The target was a toxin from Paraglaciecola sp. MB-3u-78.

Target sequence: MKYKLHQEAIEDLKEIGRYTLKHHGKNQRNIYLQGINKHFESLADMPLMGRPRNEIKEGYYSSEYKKHVIFYLIQENFIEVLGVLHETMLPERHL

Starting antibody Fv, numbered sequentially along each chain: VH: EVQLVQSGAEVKEPGSSVKVSCKASGGTLILRAFSWVRQAPGQGLEWMGVISLLLRTINYAQKFQGRVTITADESTTTVYMELSSLRSDDTALYYCARLRVVPIDDDSYTAFLGPWGQGTLVTVSS VL: AIRMTQSPSSLSASVGDRVTITCRASQSIGGNLNWYQQKPGKAPKVLIYGADVLQSGVPSRFSGSGSGTDFTLTISRLQPEDFATYYCQQSTIDSSSFGGGTKVEIK

Predicted complex (target, then binder):
């Protein structure tokens, strides 16, 4: 199974890249982004390993990678990545 | 790409209300947050409030508390701002903008605005 | 509420000049400071966020610095397209305030 990125998720990754490049350098940015991409591949292979998030919206799933949480939908032949949000922005952090 | 398209210009009488819409096409609302910002003719930017759909929170600038209501309709991917008890100094260009939240270090973040809607001119006559 | 004081309110400059705009917060905001550019008849656009992070597509002649209460936007070599009004902003997911703006005009 493959993955596809929403434009909003692409923008999320660009912002993560700018932050990590500025504060941690080029090598750490590349490692972090490669790790996120590898996690997308893992989710595509095992879509149900993520956490159901139907309390946000029916059919939504999430999965953690380090300081970020990936939100996605499971489609017939691919997963659709909706966003990559920093953990501080999650409802659990604001209870 | 996410685009924000706002409702058209309005002319209102003092004491009435206005409701401006902001349709987000090409994206979903539920993971995101939106702010309303206004600009009176020849003046600076004035933050009015924010709705975070993921956090299910709404916050208003103190100046507008009690007169402004921000809502959203996920089924139409539209955010609304309603301002009541209008007076002449409410004449302004009203913008919606997507709020982006990014870390600036391990313990802090900033939130910045973009993309923006095209703006909706509200004129309060009398 | 955090008050943002921006100076100068306007300035005149020539193409090629180095331009510096300052922004002061009424209390410490760490690095939580954004800079916007607005041209007449257009919505603002973000240039810099988090005090010093350049947004995608923004020319490298723009730079930001500062932490705590004092922040600076610098344009190293002013270009014709840089004549605009600039705003600083402190912002969280809960609240925000803008500086009063700095109009940069051609000399």
């Amino acid at each position: 199974m493959k993955y596809k990125l929403h434009q909003e998720a692409i923008e999320d990754l660009k912002e993560i890249g700018r932050y990590t490049l500025k504060h941690h350098g080029k090598n750490q940015r590349n490692i972090y982004l490669q790790g996120i991409n590898k996690h997308f591949e893992s989710l595509a292979d095992m879509p149900l390993m993520g956490r159901p998030r139907n309390e946000i919206k029916e059919g939504y799933y999430s999965s953690e990678y380090k300081k970020h949480v990936i939100f996605y939908l499971i489609q017939e032949n691919f997963i659709e990545v909706l966003g990559v949000l920093h953990e501080t922005m999650l409802p659990e952090r604001h209870l | 790409e996410v685009q924000l398209v706002q409702s058209g210009a309005e002319v209102k009488e003092p004491g009435s209300s206005v409701k401006v819409s902001c349709k987000a096409s090409g994206g979903t609302l539920i993971l995101r947050a939106f702010s309303w910002v206004r600009q009176a003719p020849g003046q600076g930017l004035e933050w009015m409030g924010v709705i975070s759909l993921l956090l299910r929170t709404i916050n208003y600038a103190q100046k507008f508390q009690g007169r402004v209501t921000i809502t959203a309709d996920e089924s139409t991917t539209t955010v609304y701002m309603e301002l009541s008890s209008l007076r002449s100094d409410d004449t302004a260009l009203y913008y919606c903008a997507r709020l982006r939240v990014v870390p600036i270090d391990d313990d802090s973040y900033t939130a910045f605005l973009g993309p923006w809607g095209q703006g909706t001119l509200v004129t309060v006559s009398s | 509420a955090i008050r943002m004081t921006q100076s100068p309110s306007s300035l005149s400059a020539s193409v090629g000049d180095r331009v510096t705009i300052t922004c002061r917060a009424s209390q410490s905001i760490g690095g939580n400071l954004n800079w916007y550019q607005q041209k007449p008849g257009k919505a603002p656009k973000v240039l810099i966020y988090g005090a010093d992070v350049l947004q995608s597509g923004v020319p490298s002649r723009f730079s930001g610095s500062g932490s705590g209460t004092d922040f600076t936007l610098t344009i190293s070599r002013l270009q014709p397209e840089d004549f605009a009004t600039y705003y600083c902003q402190q912002s969280t997911i809960d609240s925000s305030s803008f500086g009063g703006g700095t109009k940069v005009e051609i000399k």

Nothing here was measured in an experiment; all structures and binding effects were computational predictions.

## Round 1

H:aspartate 105 to leucine, in CDR-H3, was paired with L:tyrosine 49 to glutamine, in the framework (H: and L: mark the heavy and light chains; target residues have no prefix). Predicted affinity was about the same, so the starting design remained the reference, the best design so far. H:Leu105 packed against His24, whereas the aspartate had only grazed Tyr19. L:Gln49 kept a faint contact with Glu15, and the hydrogen bond from L:Gln55 to Arg18 disappeared. Gains and losses may have cancelled.

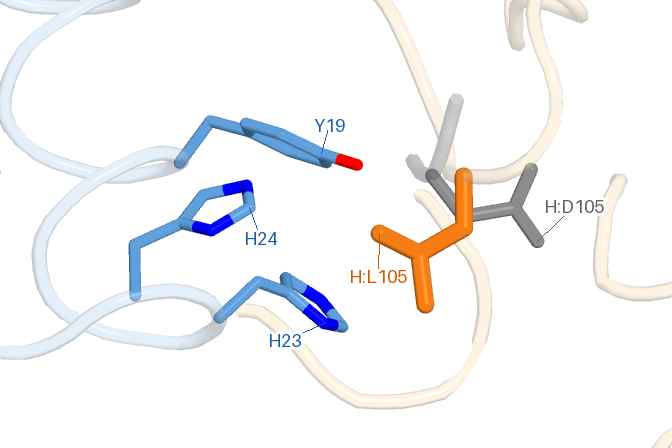
H:aspartate 105 to leucine, with the old side chain in gray, the new one in orange and target residues Tyr19, His23 and His24 in blue. Throughout, dashed lines are the polar contacts of just the one model drawn; some don't hold up in repeat predictions, and the text doesn't count them.

## Round 2

Changing H:arginine 32 to threonine in CDR-H1 lowered predicted affinity, and the substitution was dropped. The arginine had packed against Glu8, formed a salt bridge with Asp12 and hydrogen-bonded to the backbone of Leu82. Threonine made no lasting contact, probably because it lacked both the reach and the positive charge to engage this acidic patch.

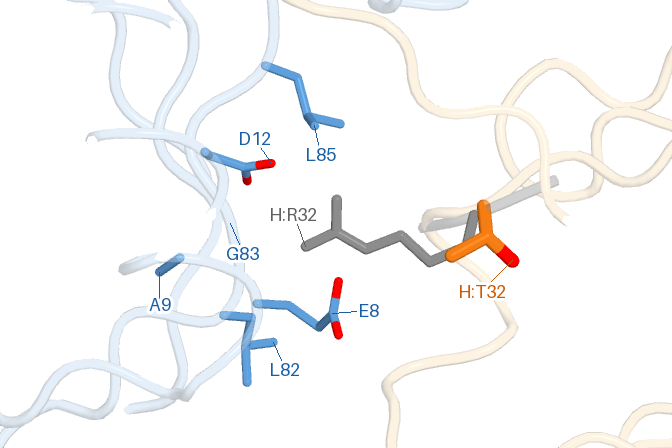
H:arginine 32 to threonine, with target residues Glu8, Asp12 and Leu82.

## Round 3

H:threonine 28 to glutamine, in CDR-H1, together with L:tyrosine 49 to lysine left computed binding essentially level, and neither was kept. Where threonine had brushed His6 and Tyr60, H:Gln28 hydrogen-bonded to Tyr60, to the Leu82 backbone and, through its own backbone, to Glu8. L:Lys49 gained a salt bridge with Glu15 but lay near the like-charged Arg18, which lost its bond to L:Gln55. Repulsion and the cost of stripping water from polar groups may have offset the new bonds.

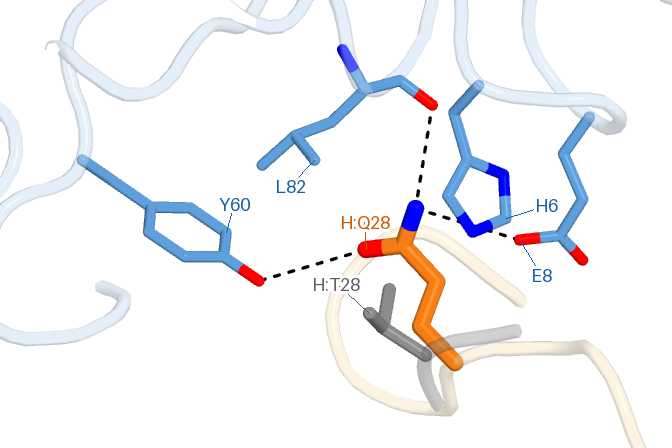
H:threonine 28 to glutamine, with target residues His6, Glu8, Tyr60 and Leu82.

## Round 4

With H:leucine 54 to phenylalanine in CDR-H2 and H:arginine 100 to lysine in CDR-H3, the modelled interface deteriorated, so the reference stood. The leucine had rested against Ile56 and Pro91, while the bulkier ring lay on Met89 instead. The shorter lysine gave up the arginine's packing on Glu11 and only skimmed Glu11 and Glu15. Either substitution could have been responsible.

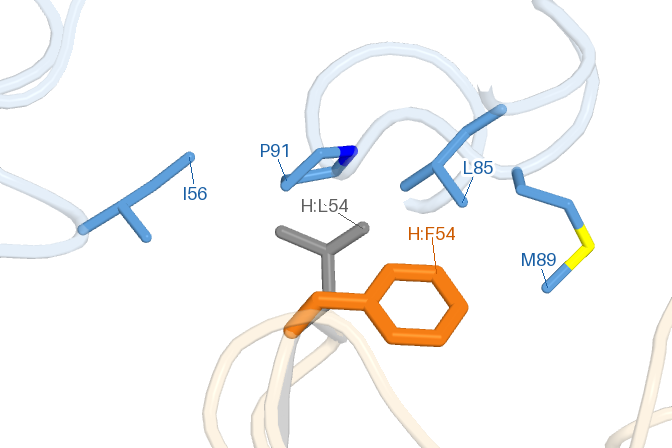
H:leucine 54 to phenylalanine, with target residues Ile56, Met89 and Pro91.

## Round 5

H:leucine 31 to arginine in CDR-H1 was combined with L:valine 53 to histidine in CDR-L2. By the model, this variant was far less likely to bind, and it was discarded. H:Leu31 had nestled among Tyr60, Phe71 and Leu82, and L:Val53 had leaned on Lys22. The variant could not be placed reliably, so its contacts were unknown. Forcing a charge into a hydrophobic cluster was a plausible cause, although neither substitution was tested alone.

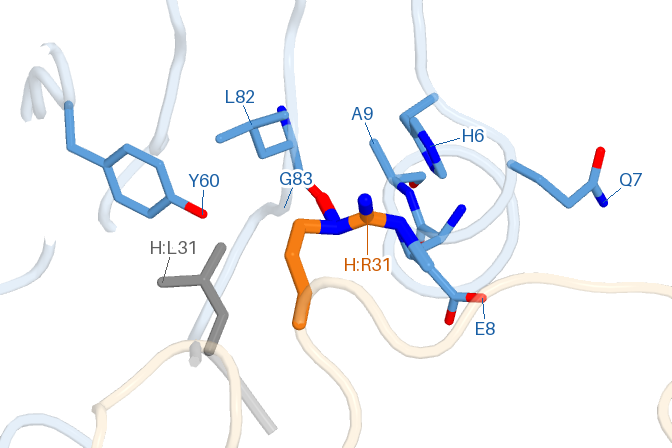
H:leucine 31 to arginine, with target residues His6, Glu8, Tyr60 and Leu82.

## Round 6

Two CDR-H3 substitutions, H:valine 102 to asparagine and H:phenylalanine 112 to tyrosine, made little difference to predicted affinity and were not retained. Both new side chains hydrogen-bonded to Glu15, which the valine had packed against and the phenylalanine had scarcely reached. Such bonds may have been worth little more than those the glutamate could make with water.

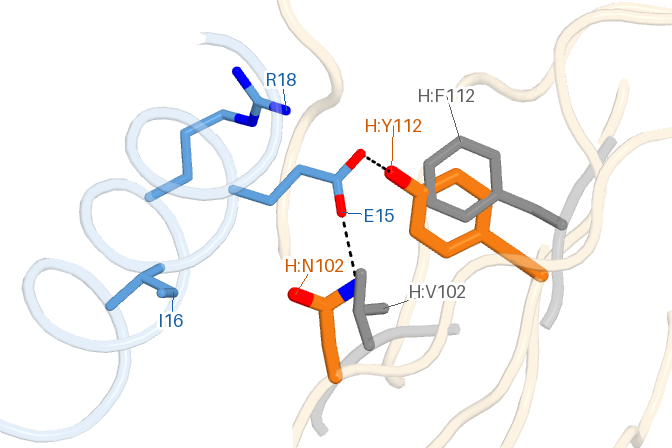
H:valine 102 to asparagine and H:phenylalanine 112 to tyrosine, with target residues Glu15, Ile16 and Arg18.

## Round 7

After H:isoleucine 104 to tyrosine in CDR-H3, computed binding held steady, as did the reference. The isoleucine's backbone hydrogen bond to His23 gave way to glancing contacts with Tyr19 and His23. Elsewhere, H:Thr28 gained hydrogen bonds to Glu8 and H:Leu55 packed against Met89, perhaps compensating.

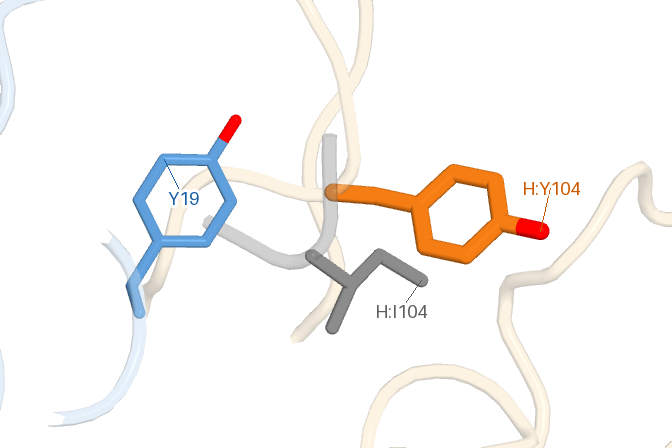
H:isoleucine 104 to tyrosine, with target residue Tyr19.

## Round 8

L:leucine 54 to aspartate, in CDR-L2, gave a design about as likely to bind, by the model, and was set aside. Both residues only grazed Arg18, apparently too loosely for the added charge to form a useful salt bridge.

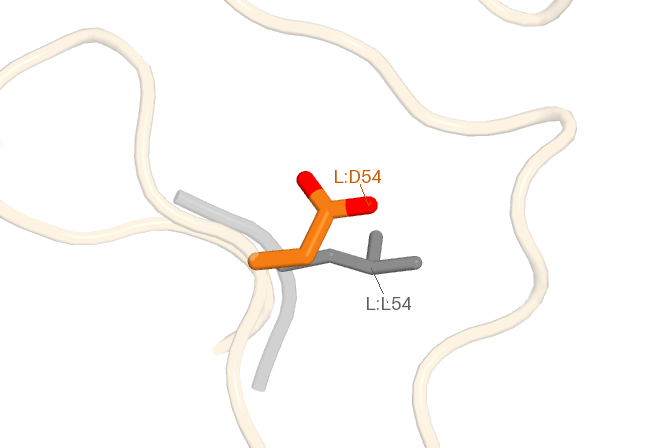
L:leucine 54 to aspartate, with no target residue near enough to be drawn.

## Round 9

The framework substitution L:tyrosine 49 to leucine left predicted affinity much as it was and was not kept. Tyrosine had lightly touched Glu15 and Arg18, and leucine retained only the faint Glu15 contact. Along with the earlier glutamine and lysine variants, this suggested a tolerant position.

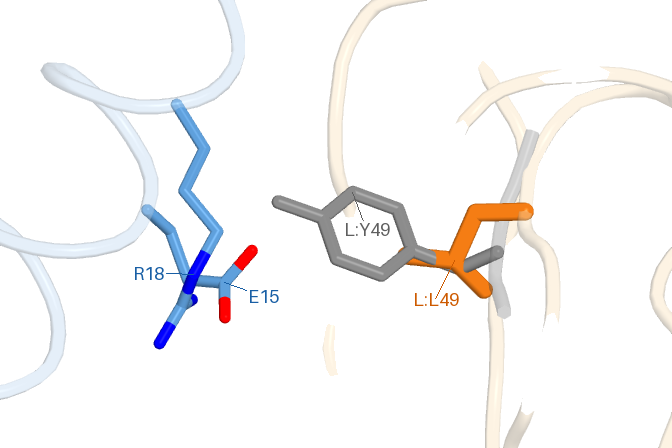
L:tyrosine 49 to leucine, with target residues Glu15 and Arg18.

## Round 10

On changing H:valine 101 to isoleucine in CDR-H3, the modelled interface neither improved nor deteriorated appreciably, so valine stayed. Both branched side chains packed against Met89, and the extra carbon found no new partner.

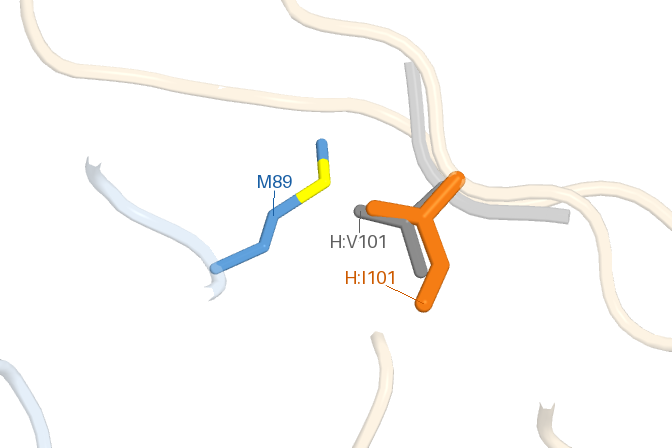
H:valine 101 to isoleucine, with target residue Met89.

## Round 11

H:threonine 28 to isoleucine, in CDR-H1, raised predicted affinity, and this design became the reference. In place of threonine's slight contacts with His6 and Tyr60, isoleucine packed against His6 and Leu82 while its backbone hydrogen-bonded to Glu8. That backbone bond had also appeared in rounds 3, 7 and 8 without a net benefit, so the added nonpolar packing was the likelier explanation.

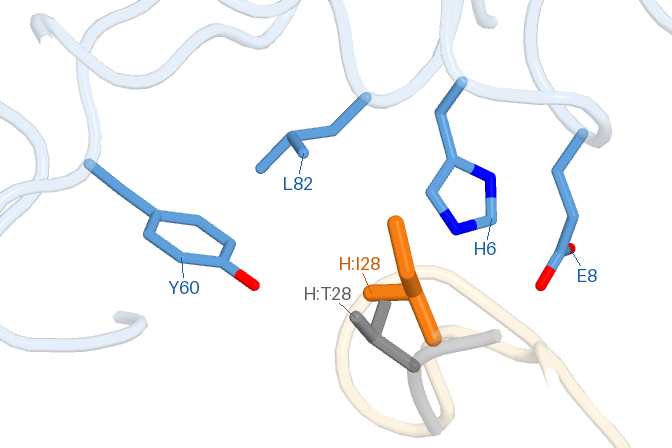
H:threonine 28 to isoleucine, with target residues His6, Glu8, Tyr60 and Leu82.

## Round 12

With H:arginine 32 to proline in CDR-H1, computed binding went down sharply, and the substitution was rejected. In the reference, the arginine packed against Glu8 and formed salt bridges with Glu8 and Asp12. No dependable bound arrangement emerged for the variant. Like threonine, proline removed the charge, and its ring may also have distorted the loop.

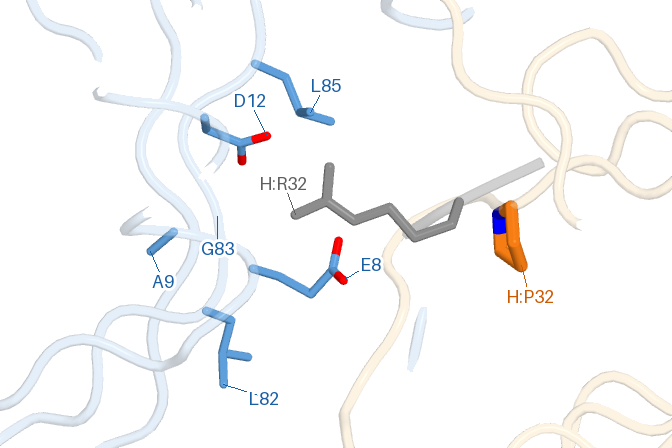
H:arginine 32 to proline, with target residues Glu8, Asp12 and Leu82.

## Round 13

H:phenylalanine 112 to tryptophan, in CDR-H3, produced no clear change in predicted affinity and was not adopted. The larger ring still only brushed Glu15. H:Leu54 gained packing with Phe71, while H:Gly26 lost a backbone hydrogen bond to His6 and H:Arg100 lost its salt bridge with Asp12.

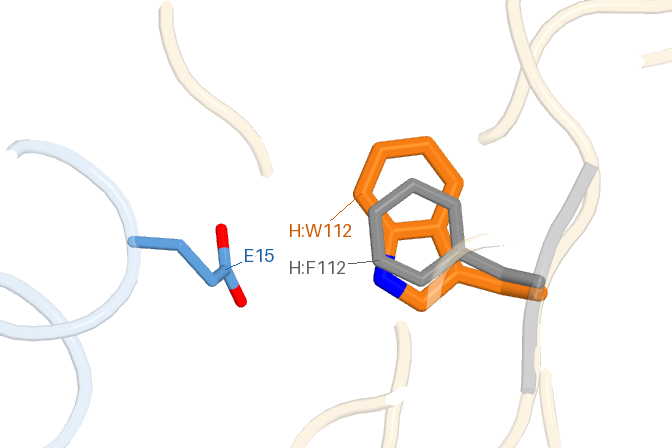
H:phenylalanine 112 to tryptophan, with target residue Glu15.

## Round 14

Tried alone, H:phenylalanine 112 to tyrosine left computed binding about level, and the reference was unchanged. Tyrosine turned a marginal contact with Glu15 into packing and a hydrogen bond. As in round 6, extra bonding to this glutamate seemed to add little.

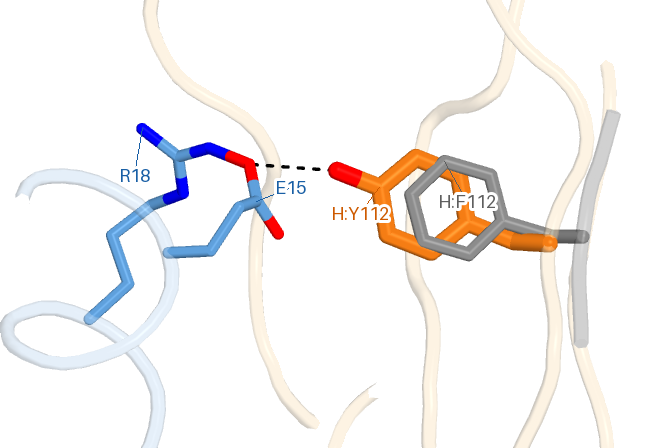
H:phenylalanine 112 to tyrosine, with target residues Glu15 and Arg18.

## Round 15

H:threonine 110 to isoleucine in CDR-H3 was paired with L:leucine 54 to histidine in CDR-L2. The modelled interface improved, and both entered the reference. Threonine had made no stable contact, but H:Ile110 packed against Tyr19. H:Pro103 left Tyr19 and, like H:Val102, gained packing with Ile16, while H:Leu54 reached Phe71. L:His54, like the leucine, barely met Arg18. Better hydrophobic coverage of the helix bearing Ile16 and Tyr19 was a reasonable explanation, but neither substitution could be credited separately.

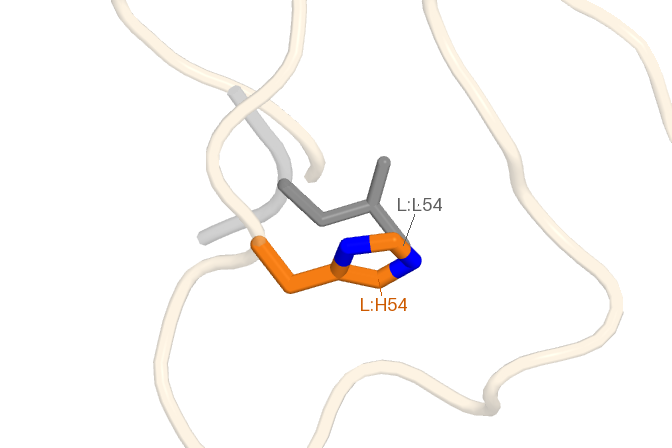
L:leucine 54 to histidine, with no target residue near enough to be drawn.

## Round 16

Changing H:leucine 55 to arginine in CDR-H2 made the design more likely to bind, by the model, and the substitution was kept. Arginine preserved the leucine's packing against Met89 and His94, and added hydrogen bonds to the side chain and backbone of Thr88 and a backbone-to-backbone bond with Met89. Its long aliphatic stem apparently stood in for leucine while its polar tip found a partner. At His86, backbone bonds from H:Asp107 and H:Ser108 replaced that from H:Asp106, and H:Tyr109 added packing, which may also have helped.

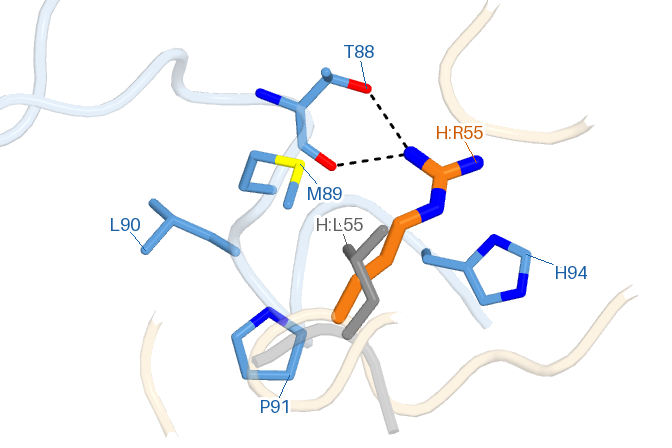
H:leucine 55 to arginine, with target residues Thr88, Met89 and His94.

## The resulting design

The best design came from round 16 and carried H:Ile28, H:Arg55, H:Ile110 and L:His54. Its predicted affinity was far higher than that of the start, and its interface was modelled with confidence.

Final sequence: VH: EVQLVQSGAEVKEPGSSVKVSCKASGGILILRAFSWVRQAPGQGLEWMGVISLLRRTINYAQKFQGRVTITADESTTTVYMELSSLRSDDTALYYCARLRVVPIDDDSYIAFLGPWGQGTLVTVSS VL: AIRMTQSPSSLSASVGDRVTITCRASQSIGGNLNWYQQKPGKAPKVLIYGADVHQSGVPSRFSGSGSGTDFTLTISRLQPEDFATYYCQQSTIDSSSFGGGTKVEIK

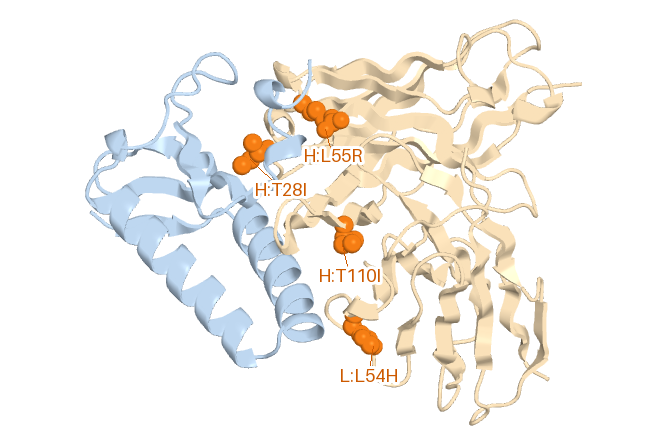
The whole final complex, with the target in pale blue, the binder in pale orange and side chains that differ from the start as orange spheres.

The predictions favored an interface carried mainly by the heavy chain. The acidic helix face formed by Glu8, Asp12 and Glu15 was met by long, positive side chains: H:Arg32, which had the most direct support, with H:Arg98 and H:Arg100. Aliphatic residues at H:28, H:30, H:31 and H:54 suited the surface around Ile56, Tyr60, Phe71 and Leu82. Nonpolar CDR-H3 residues, including H:Pro103 and H:Ile110, covered Ile16 and Tyr19, and arginine at H:55 combined packing with hydrogen bonding around Thr88 and Met89.

The predictions argued against short or backbone-constraining replacements for H:Arg32 and, less certainly because the substitutions were paired, against a charge at H:31, histidine at L:53, an aromatic ring at H:54 or lysine at H:100. Varying L:49 or H:112, or adding polar bonds to Glu15, offered little. Computed binding went up when the arginine anchors were kept and the fit around them was extended.